Designing a minibinder for a DJ-1/PfpI domain-containing protein from Verrucomicrobiota

Target sequence: MKAKTALIILHEDFEEVEAICPIDILDRGGVAVTLASREATLEVKGRSNVVIKADVLLDAVKNKTFDALILPGGPGTPRMVGDSRILEMVKIHHQDGHYIGAICAAPSVLQAAGIMEGHKYTAHPCTRPVLPNPVPNVNTVVDGQLITSYGPGGAM

Starting binder sequence: GKSKKEKEEEEARKRMQKAIDELERILDFIKKLKEKSKKSKGKDDKYDFDKFLDFMESNLEFVLKLLKPLILDFDSN

Folding the sequences together gives this model.
């Protein structure tokens, strides 16, 4: 059995728990986790001022595929929404049938990439302008290859 | 008789299953705390605690549902 791979993309102002939970737990589960920085340097500062040093810059992995692509949310999520590299990676992972996980505000990135049509999802309430029809009253929705989560982290 | 490769795969499966079991136990505990919190009479304490429990549950459930299909035969439709 070959180890499964996951990419987690970190962005300035990310929600630290939403990155750390999958980092720690997927590693305990034997998944080979790679951290990519969307920023100019490997050090990425989260919304609570925790700095995480990524393994690689996003450009180094933008043309690779992983068994799972994982997008933490947070106040900085618009940085990912505006990043064509991330949007293209989402499209490719969706086309190839790889898993895509997005939590909190990050499901808005999947919408920007154009792959949410026809999928059931949930997301943080801040995404309602672009994701108006979440599955009600659930924390996480699994719809085929898509895993989306409400993620009420820093949101009141 | 097991080969080195087969032994390594068996150990990987055990580690993966242990991580799933641990997550499920934590989520069950959080569910019980949420039920207990619903019976609490302190408004301010209940509000902050409920938000904390939702925060933890959402993050842990997200990871559990990513982990299962990655290491078990959980198929998407």
């Amino acid at each position: 059995m070959k180890a499964k791979t996951a990419l987690i993309i970190l962005h300035e102002d990310f929600e630290e728990v939403e990155a750390i939970c999958p980092i720690d737990i997927l590693d305990r589960g034997g998944v080979a986790v790679t951290l990519a920085s969307r920023e100019a340097t490997l050090e990425v500062k989260g919304r609570s001022n925790v700095v995480i040093k990524a393994d690689v810059l996003l450009d180094a992995v933008k043309n690779k595929t992983f068994d799972a692509l994982i997008l933490p949310g947070g106040p900085g999520t618009p940085r990912m929404v505006g990043d064509s590299r991330i949007l293209e990676m989402v499209k490719i992972h969706h086309q190839d049938g790889h898993y895509i996980g997005a939590i909190c505000a990050a499901p808005s990135v999947l919408q920007a990439a154009g792959i949410m049509e026809g999928h059931k999802y949930t997301a943080h309430p801040c995404t309602r302008p672009v994701l108006p029809n979440p599955v009600p009253n659930v924390n996480t929705v699994v719809d085929g290859q898509l895993i989306t989560s409400y993620g009420p982290g820093g949101a009141m | 008789g097991k080969s080195k490769k087969e032994k390594e795969e068996e150990e990987a499966r055990k580690r993966m299953q242990k991580a799933i079991d641990e997550l499920e136990r934590i989520l069950d505990f959080i569910k019980k705390l949420k039920e207990k919190s619903k019976k609490s009479k302190g408004k301010d304490d209940k509000y902050d605690f409920d938000k904390f429990l939702d925060f933890m549950e959402s993050n842990l459930e997200f990871v559990l549902k990513l982990l299962k299909p990655l290491i078990l035969d959980f198929d998407s439709n």

Every structure and effect described here is computed, and none has been confirmed by experiment.

1. True or false: the F55M/F62H mutant and the parent sequence are predicted to bind about equally. Result: True. Both changes lie in the binder's second helix. M55 keeps the target's V17 and trades G153 for P152. H62 occupies much of the phenylalanine's site on the target's G101, A102, I103, I147 and S149, losing I70 but hydrogen bonding to S149, which binder S58 stops doing. These exchanges may balance, and the parent stays.

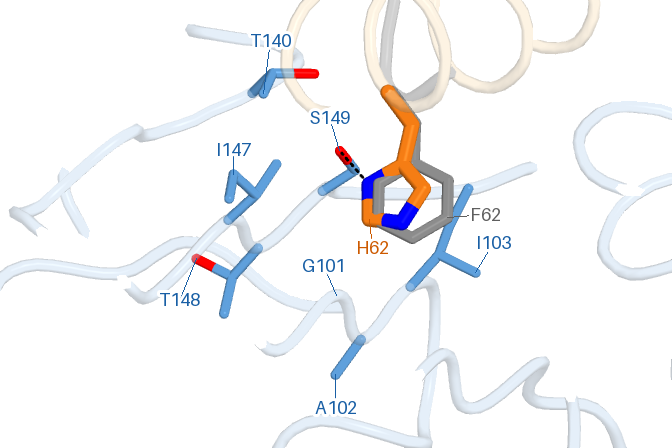
F62H beside target G101, A102, I103, I147 and S149, with the old side chain gray, the new one orange and target residues blue. Dashes in these pictures mark polar contacts in a single prediction; the discussion ignores those that don't recur across predictions.

2. Would ordering K51R give a better predicted binder? Result: No, an equivalent one. The lysine, in the second helix, has no steady target contact, and arginine only grazes the target's P152. Swapping positive side chains at the margin seems to matter little, and K51 stays.

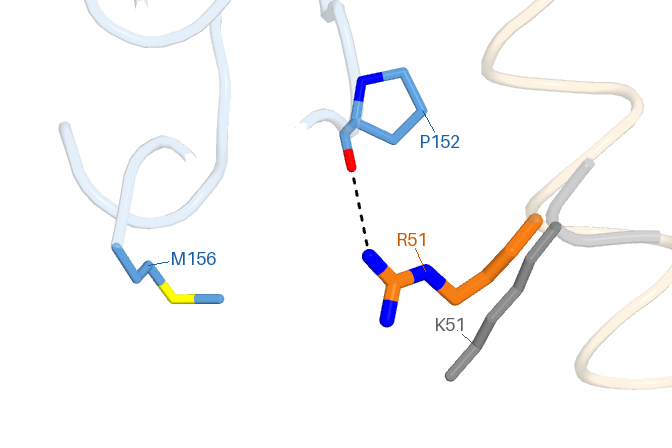
K51R with target P152 and M156.

3. Does E9F/L23F cost any predicted binding? Result: No, it holds. In the first helix, F9 still rests on the target's M1 but cannot make the glutamate's backbone hydrogen bond. F23 keeps the target's I25 and reaches R28, which binder A19 releases. The rings bring no net gain, so neither is kept.

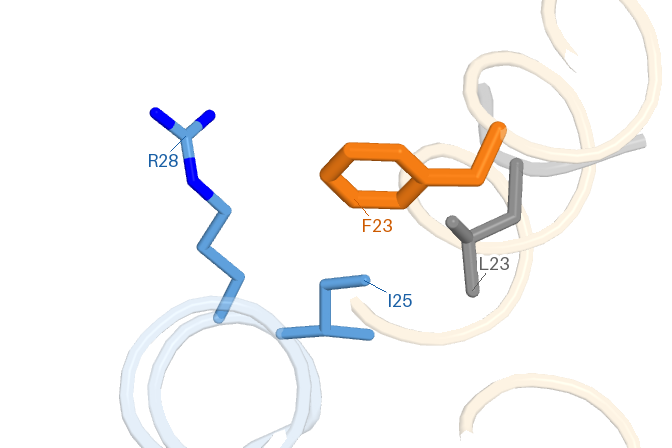
L23F beside target I25 and R28.

4. Does K65R/L70K help or hurt predicted binding? Result: It hurts, and the pair is dropped. In the parent, K65 lies against the target's T140 and V142, and L70 against K4, V31, D67 and A68. The mutant cannot be placed reliably, so its contacts are unknown. A new charge against the target's nonpolar V31 and A68 could be costly, but that is only a guess.

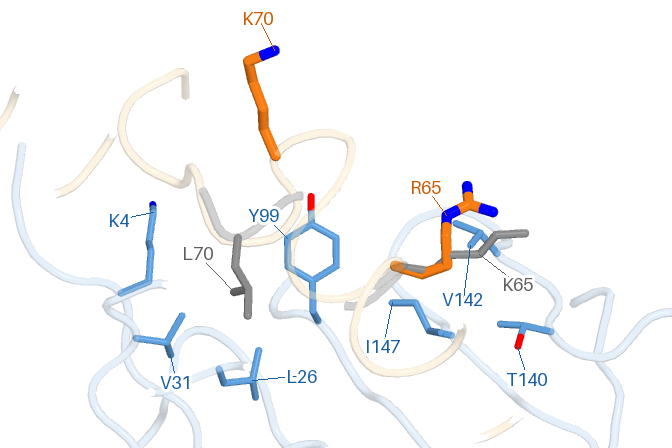
L70K and K65R laid onto the earlier design's pose, near target K4, V31, T140 and V142.

5. Rate the predicted effect of P69K: helps, hurts or neutral? Result: It helps greatly, and this mutant becomes the parent sequence. The proline, in the second helix, only leans on the target's Y99. Lysine keeps that contact, adds a hydrogen bond from its own backbone to Y99 and reaches the target's V142. In the first helix, binder R15 gains hydrogen bonds to the backbone of target D27 and R28, while M16 and A19 lose contacts nearby. Proline disrupts helical hydrogen bonding, so removing it may matter as much as adding lysine.

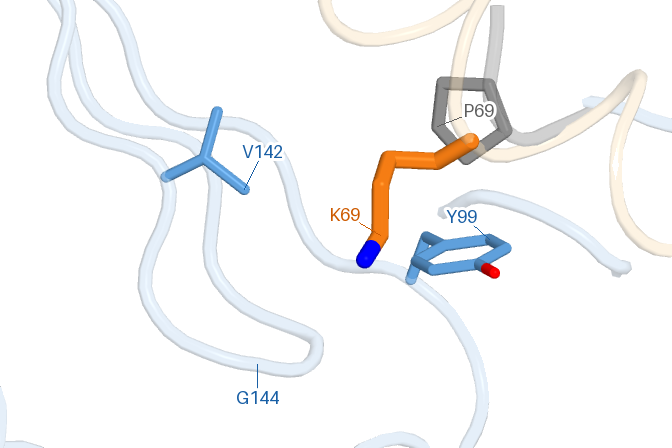
P69K beside target Y99, V142 and G144.

6. True or false: D73G/F74D leaves predicted binding about the same. Result: False; it is far worse, and the parent stays. At the end of the second helix, D73 forms a salt bridge with the target's K4, and F74 lies against the same lysine. The mutant gives up these contacts, and R15's hydrogen bonds vanish too. A new hydrogen bond from D74 to the target's Y99 apparently cannot compensate. Glycine may also loosen the helix.

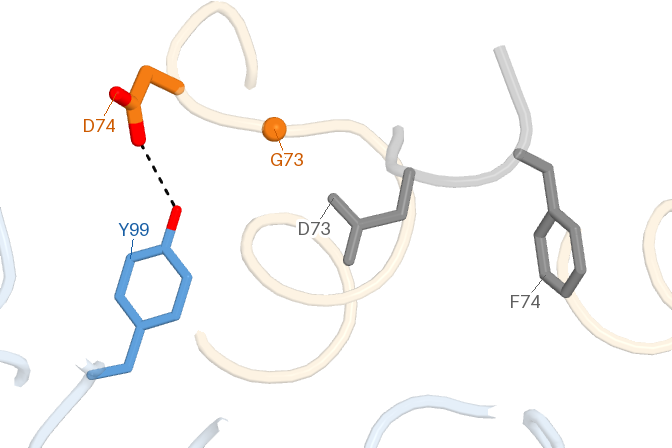
D73G and F74D near target Y99, with the old binder laid onto the new pose.

7. Would F74H/N77M be a better binder to order, going by the prediction? Result: No, a worse one, so it is set aside. The more polar H74 only brushes the target's K2 and K4, where phenylalanine sat firmly on K4. M77, in the binder's tail, finds the target's M1, which asparagine did not, but K69 loses its hydrogen bond to target Y99. Weaker packing around the target's K4 is a plausible cause, though neither change is isolated.

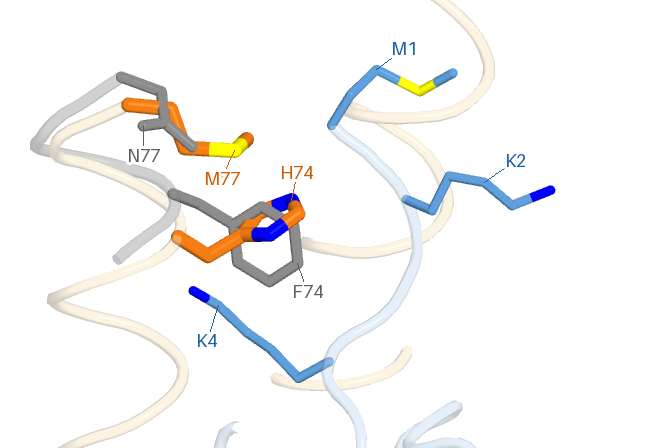
F74H and N77M with target M1, K2 and K4.

8. Does F62A cost any predicted binding? Result: Yes, binding is lost, and F62 stays. The ring covers the target's I70, G101, I103, I147 and S149, a largely nonpolar patch of strands. Alanine makes only faint contact with T140, I147 and S149 there. A methyl group probably leaves this site underfilled.

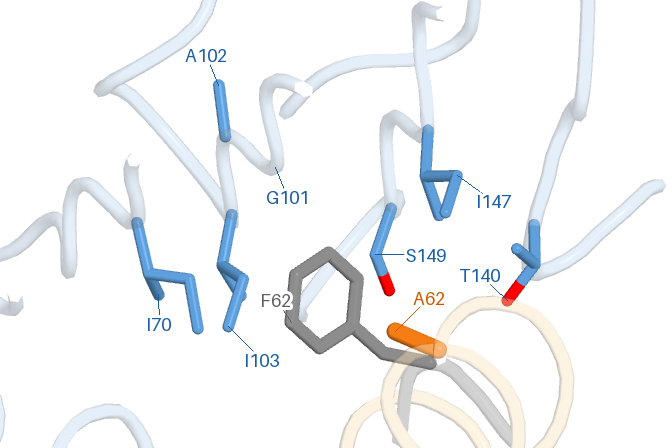
F62A against target I70, G101, I103, I147 and S149.

9. Say whether M16S/K65R is predicted to help or hurt. Result: It hurts, and is not kept. In the first helix, M16 lies against the target's K4; serine instead hydrogen bonds to the backbone of target G29, and neighbouring R15 loses its packing on G29 and G30. R65 meets the same target residues as lysine, T140 and V142. The contacts point toward position 16, but K65R has now appeared in two weaker mutants and cannot be cleared.

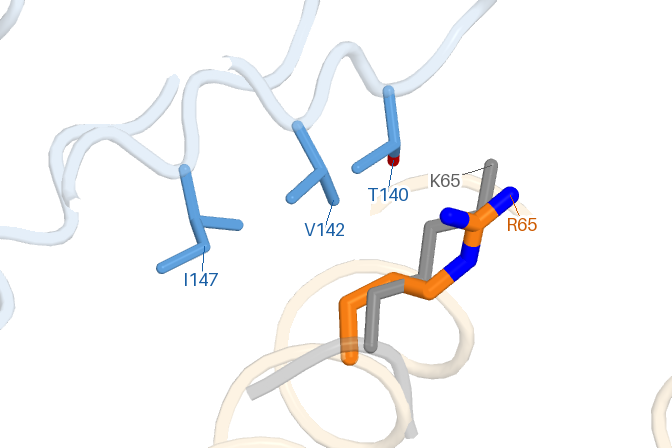
K65R beside target T140, V142 and I147.

10. How does K51R/K65G rate in the prediction? Result: It helps, and this mutant is the new parent sequence. R51 merely skims the target's M156. G65 gives up the lysine's packing on target T140 and V142, while binder F62 gains target A102, L66 gains I147 and S58 gains a backbone hydrogen bond to S149. K51R alone was neutral on an earlier parent, which suggests that less bulk at 65 lets the helix settle. However, the same gains appeared in mutant 9, so they cannot be the whole explanation.

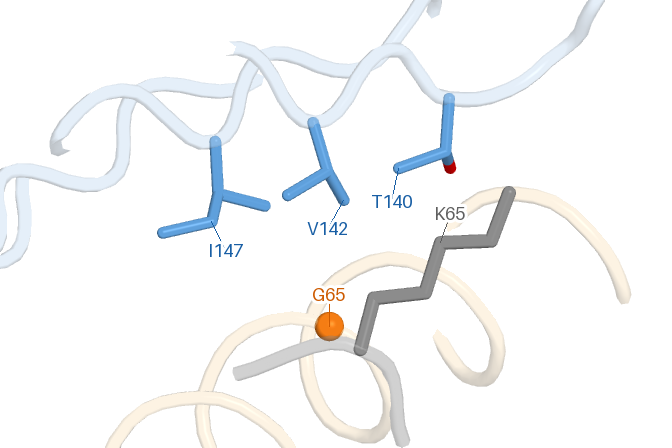
K65G with target T140, V142 and I147.

11. True or false: the F62W mutant and the parent are expected to bind about equally. Result: True, and F62 remains. Tryptophan retains the phenylalanine's contacts, extends to the target's P22 and L71, and adds hydrogen bonds involving target T140 and I147. The site evidently accepts a larger ring, but more contacts need not mean stronger predicted binding.

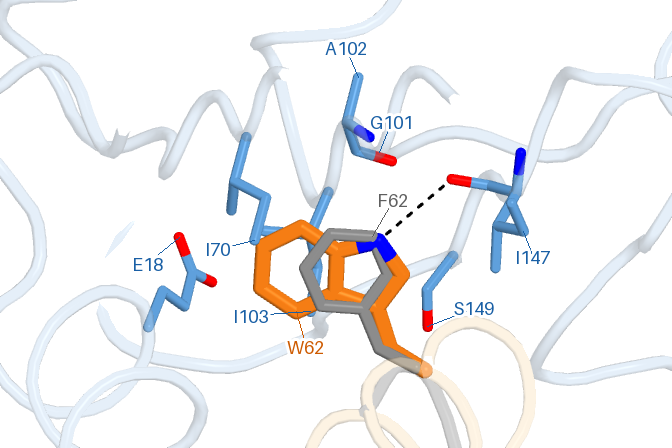
F62W among target I70, G101, A102, I103, I147 and S149.

12. Would ordering F55M/L70F improve predicted binding? Result: No, the mutant is equivalent, and the parent stays. M55 keeps the target's V17 and P152 but lets go of G153 and M156. F70 spreads beyond the leucine's partners, target D67 and Y99, onto K4, V31 and A68, while binder F74 loses K4. The nonpolar packing seems to be redistributed more than improved.

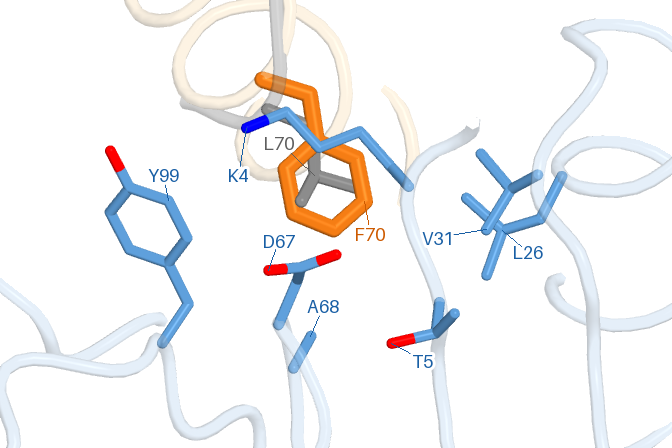
L70F beside target K4, V31, D67, A68 and Y99.

13. Does S58Y cost anything in predicted binding? Result: No, binding holds, though without a gain, so S58 stays. Midway along the second helix, the serine's hydroxyl hydrogen bonds to the target's S149 and the backbone of G151. Tyrosine gives that up but keeps the backbone bond to S149 and lies along target Y150, G151 and P152. Ring packing appears to substitute for the hydroxyl's bonds.

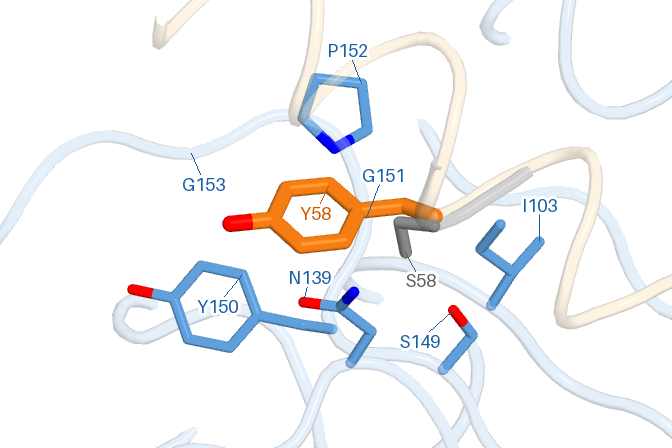
S58Y with target N139, S149, Y150, G151 and P152.

14. Is M16H predicted to help or hurt? Result: It hurts badly, and M16 is retained. Histidine leaves the target's K4 for G29, hydrogen bonding to its backbone much as serine did in mutant 9. Binder K69 also loses its hydrogen bond to target Y99 and its contact with V142. Both polar replacements appear in weaker mutants, suggesting that methionine's flexible, nonpolar chain is worth more here than a hydrogen bond.

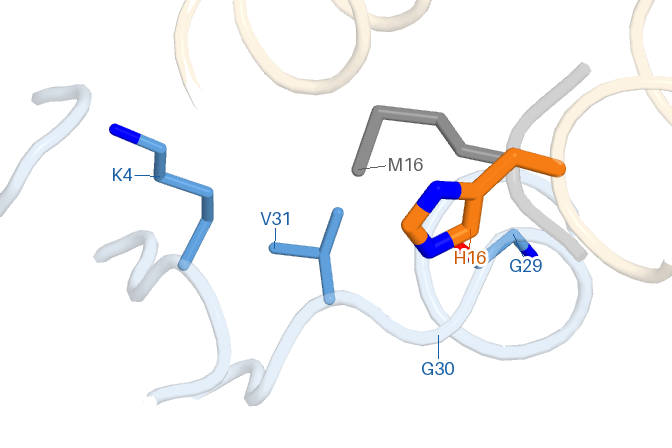
M16H near target K4, G29, G30 and V31.

15. Rate L70I for predicted binding: helps, hurts or neutral? Result: It hurts greatly, and L70 stays. Isoleucine keeps the target's Y99 and trades D67 for K4, a shift too modest to explain the drop. Leucine and phenylalanine both branch farther from the backbone, so isoleucine's early branch may fit this part of the helix poorly.

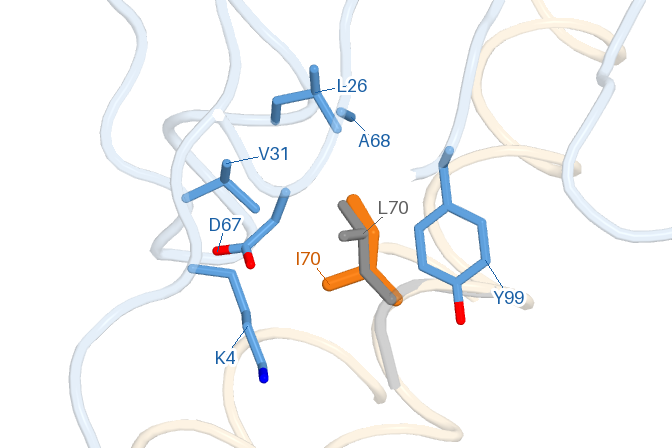
L70I beside target K4, D67 and Y99.

16. True or false: A19V/L66I and the parent have about the same predicted binding. Result: False; the mutant is better and becomes the parent sequence. In the first helix, alanine hardly reaches the target's I25, R28 and G29, whereas valine sits against R28 and G29. I66 meets the same target residues as leucine, I70 and I147, and binder L70 gains target V31. Valine may fill a gap and isoleucine may fit more snugly, but their contributions cannot be separated.

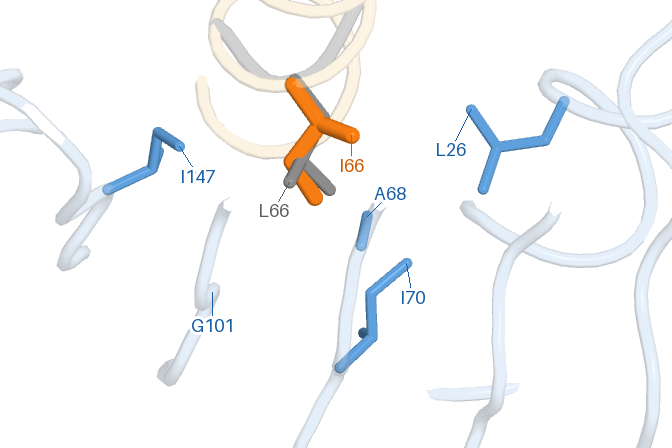
L66I among target L26, A68, I70, G101 and I147.

17. Would F55M/F74L give a better predicted binder than the parent? Result: No, an equivalent one, so it is not adopted. M55 holds the target's V17 and G153 but loses P152. L74 rests on the target's K4 just as phenylalanine does. Since the mutants with aspartate or histidine at 74 fared worse, nonpolar character may matter more there than a ring.

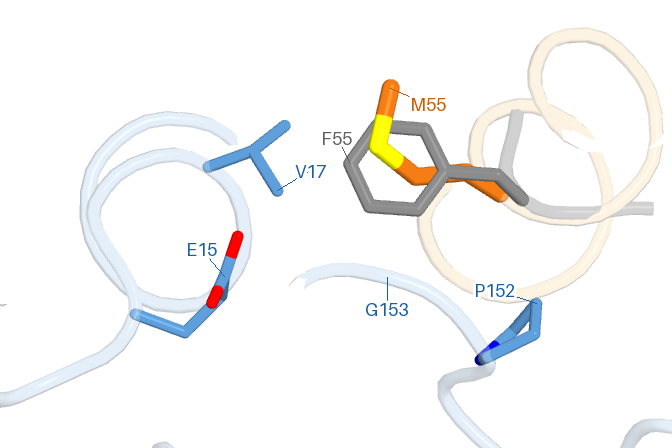
F55M with target E15, V17, P152 and G153.

18. Does E61P/F62Y cost any predicted binding? Result: Yes, a great deal, and the parent stays. P61 loses the glutamate's hydrogen bond to the target's T140, and binder E57 and S58 lose their hold on target N139. Y62 hydrogen bonds to the backbone of target G101 and A102 but no longer touches I70. Because mutants with other rings at 62 held up, a proline inside the helix is the likelier cause, although the new hydroxyl could contribute.

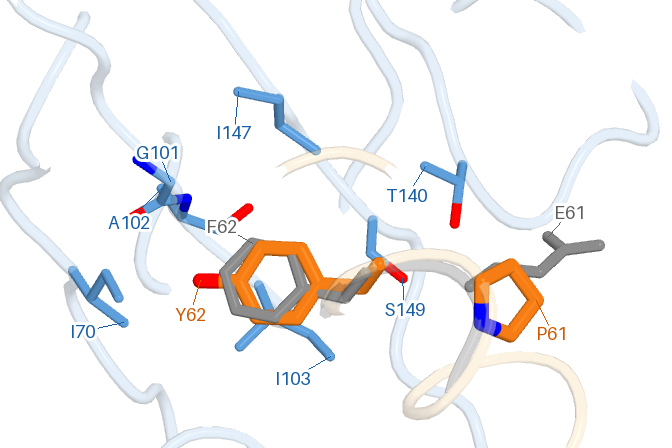
F62Y and E61P beside target I70, G101, A102, T140 and I147.

19. Say whether D54S helps or hurts predicted binding. Result: Neither, and D54 stays. The aspartate, in the second helix, only just reaches the target's N139 and P152, and serine has no lasting contact. This edge position seems to contribute little.

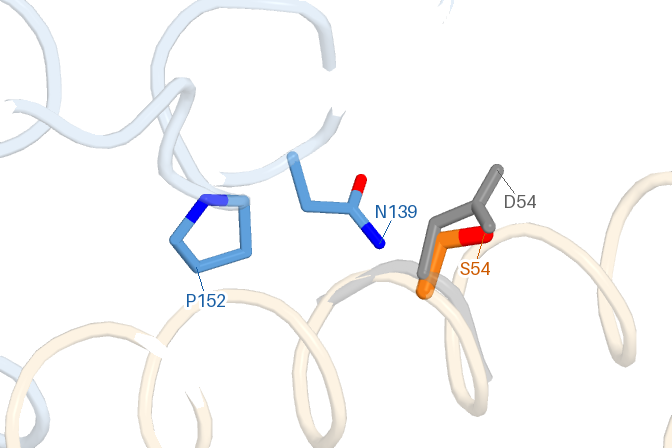
D54S near target N139 and P152.

The best design is mutant 16, which carries A19V/K51R/K65G/L66I/P69K. It is predicted to bind far better than the starting binder, with a confidently modelled interface.

Final binder sequence: GKSKKEKEEEEARKRMQKVIDELERILDFIKKLKEKSKKSKGKDDKYDFDRFLDFMESNLEFVLGILKKLILDFDSN

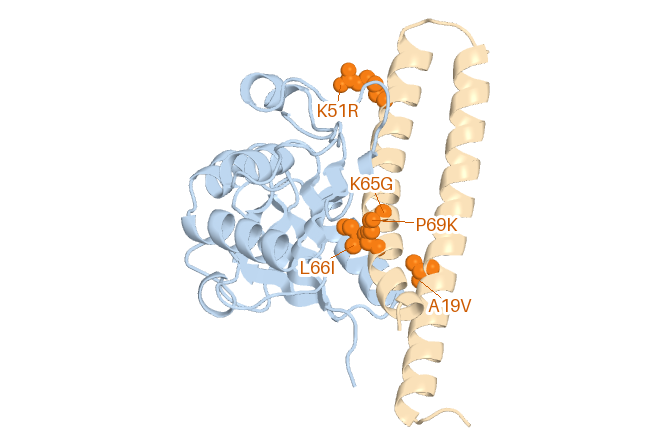
The whole final complex, with the target pale blue, the binder pale orange and side chains that differ from the start as orange spheres.

The predictions favor a binder whose second helix lays nonpolar side chains across this target. Position 62 needs bulk, such as phenylalanine or tryptophan, over the target's I70, G101, I103 and I147. Beside it, binder V63 and L67 cover the target's helix around L26, I66 meets I70 and I147, and phenylalanine or methionine at 55 meets V17. Binder E57, S58 and E61 supply hydrogen bonds to target N139, S149 and T140, although tyrosine also serves at 58.

Farther along, the predictions favor lysine over proline at 69, against the target's Y99, and tentatively glycine at 65. They favor leucine or phenylalanine at 70, and D73 with a nonpolar residue at 74 by the target's K4. In the first helix, the favored set is R15 bonding to the backbone of target D27 and R28, M16 against K4, and V19 against R28 and G29.

The clearest things to avoid are alanine at 62, histidine at 16 and isoleucine at 70. Serine at 16, proline at 61, arginine at 65, lysine at 70, glycine at 73 and polar residues at 74 are also suspect, though each appears only alongside another change.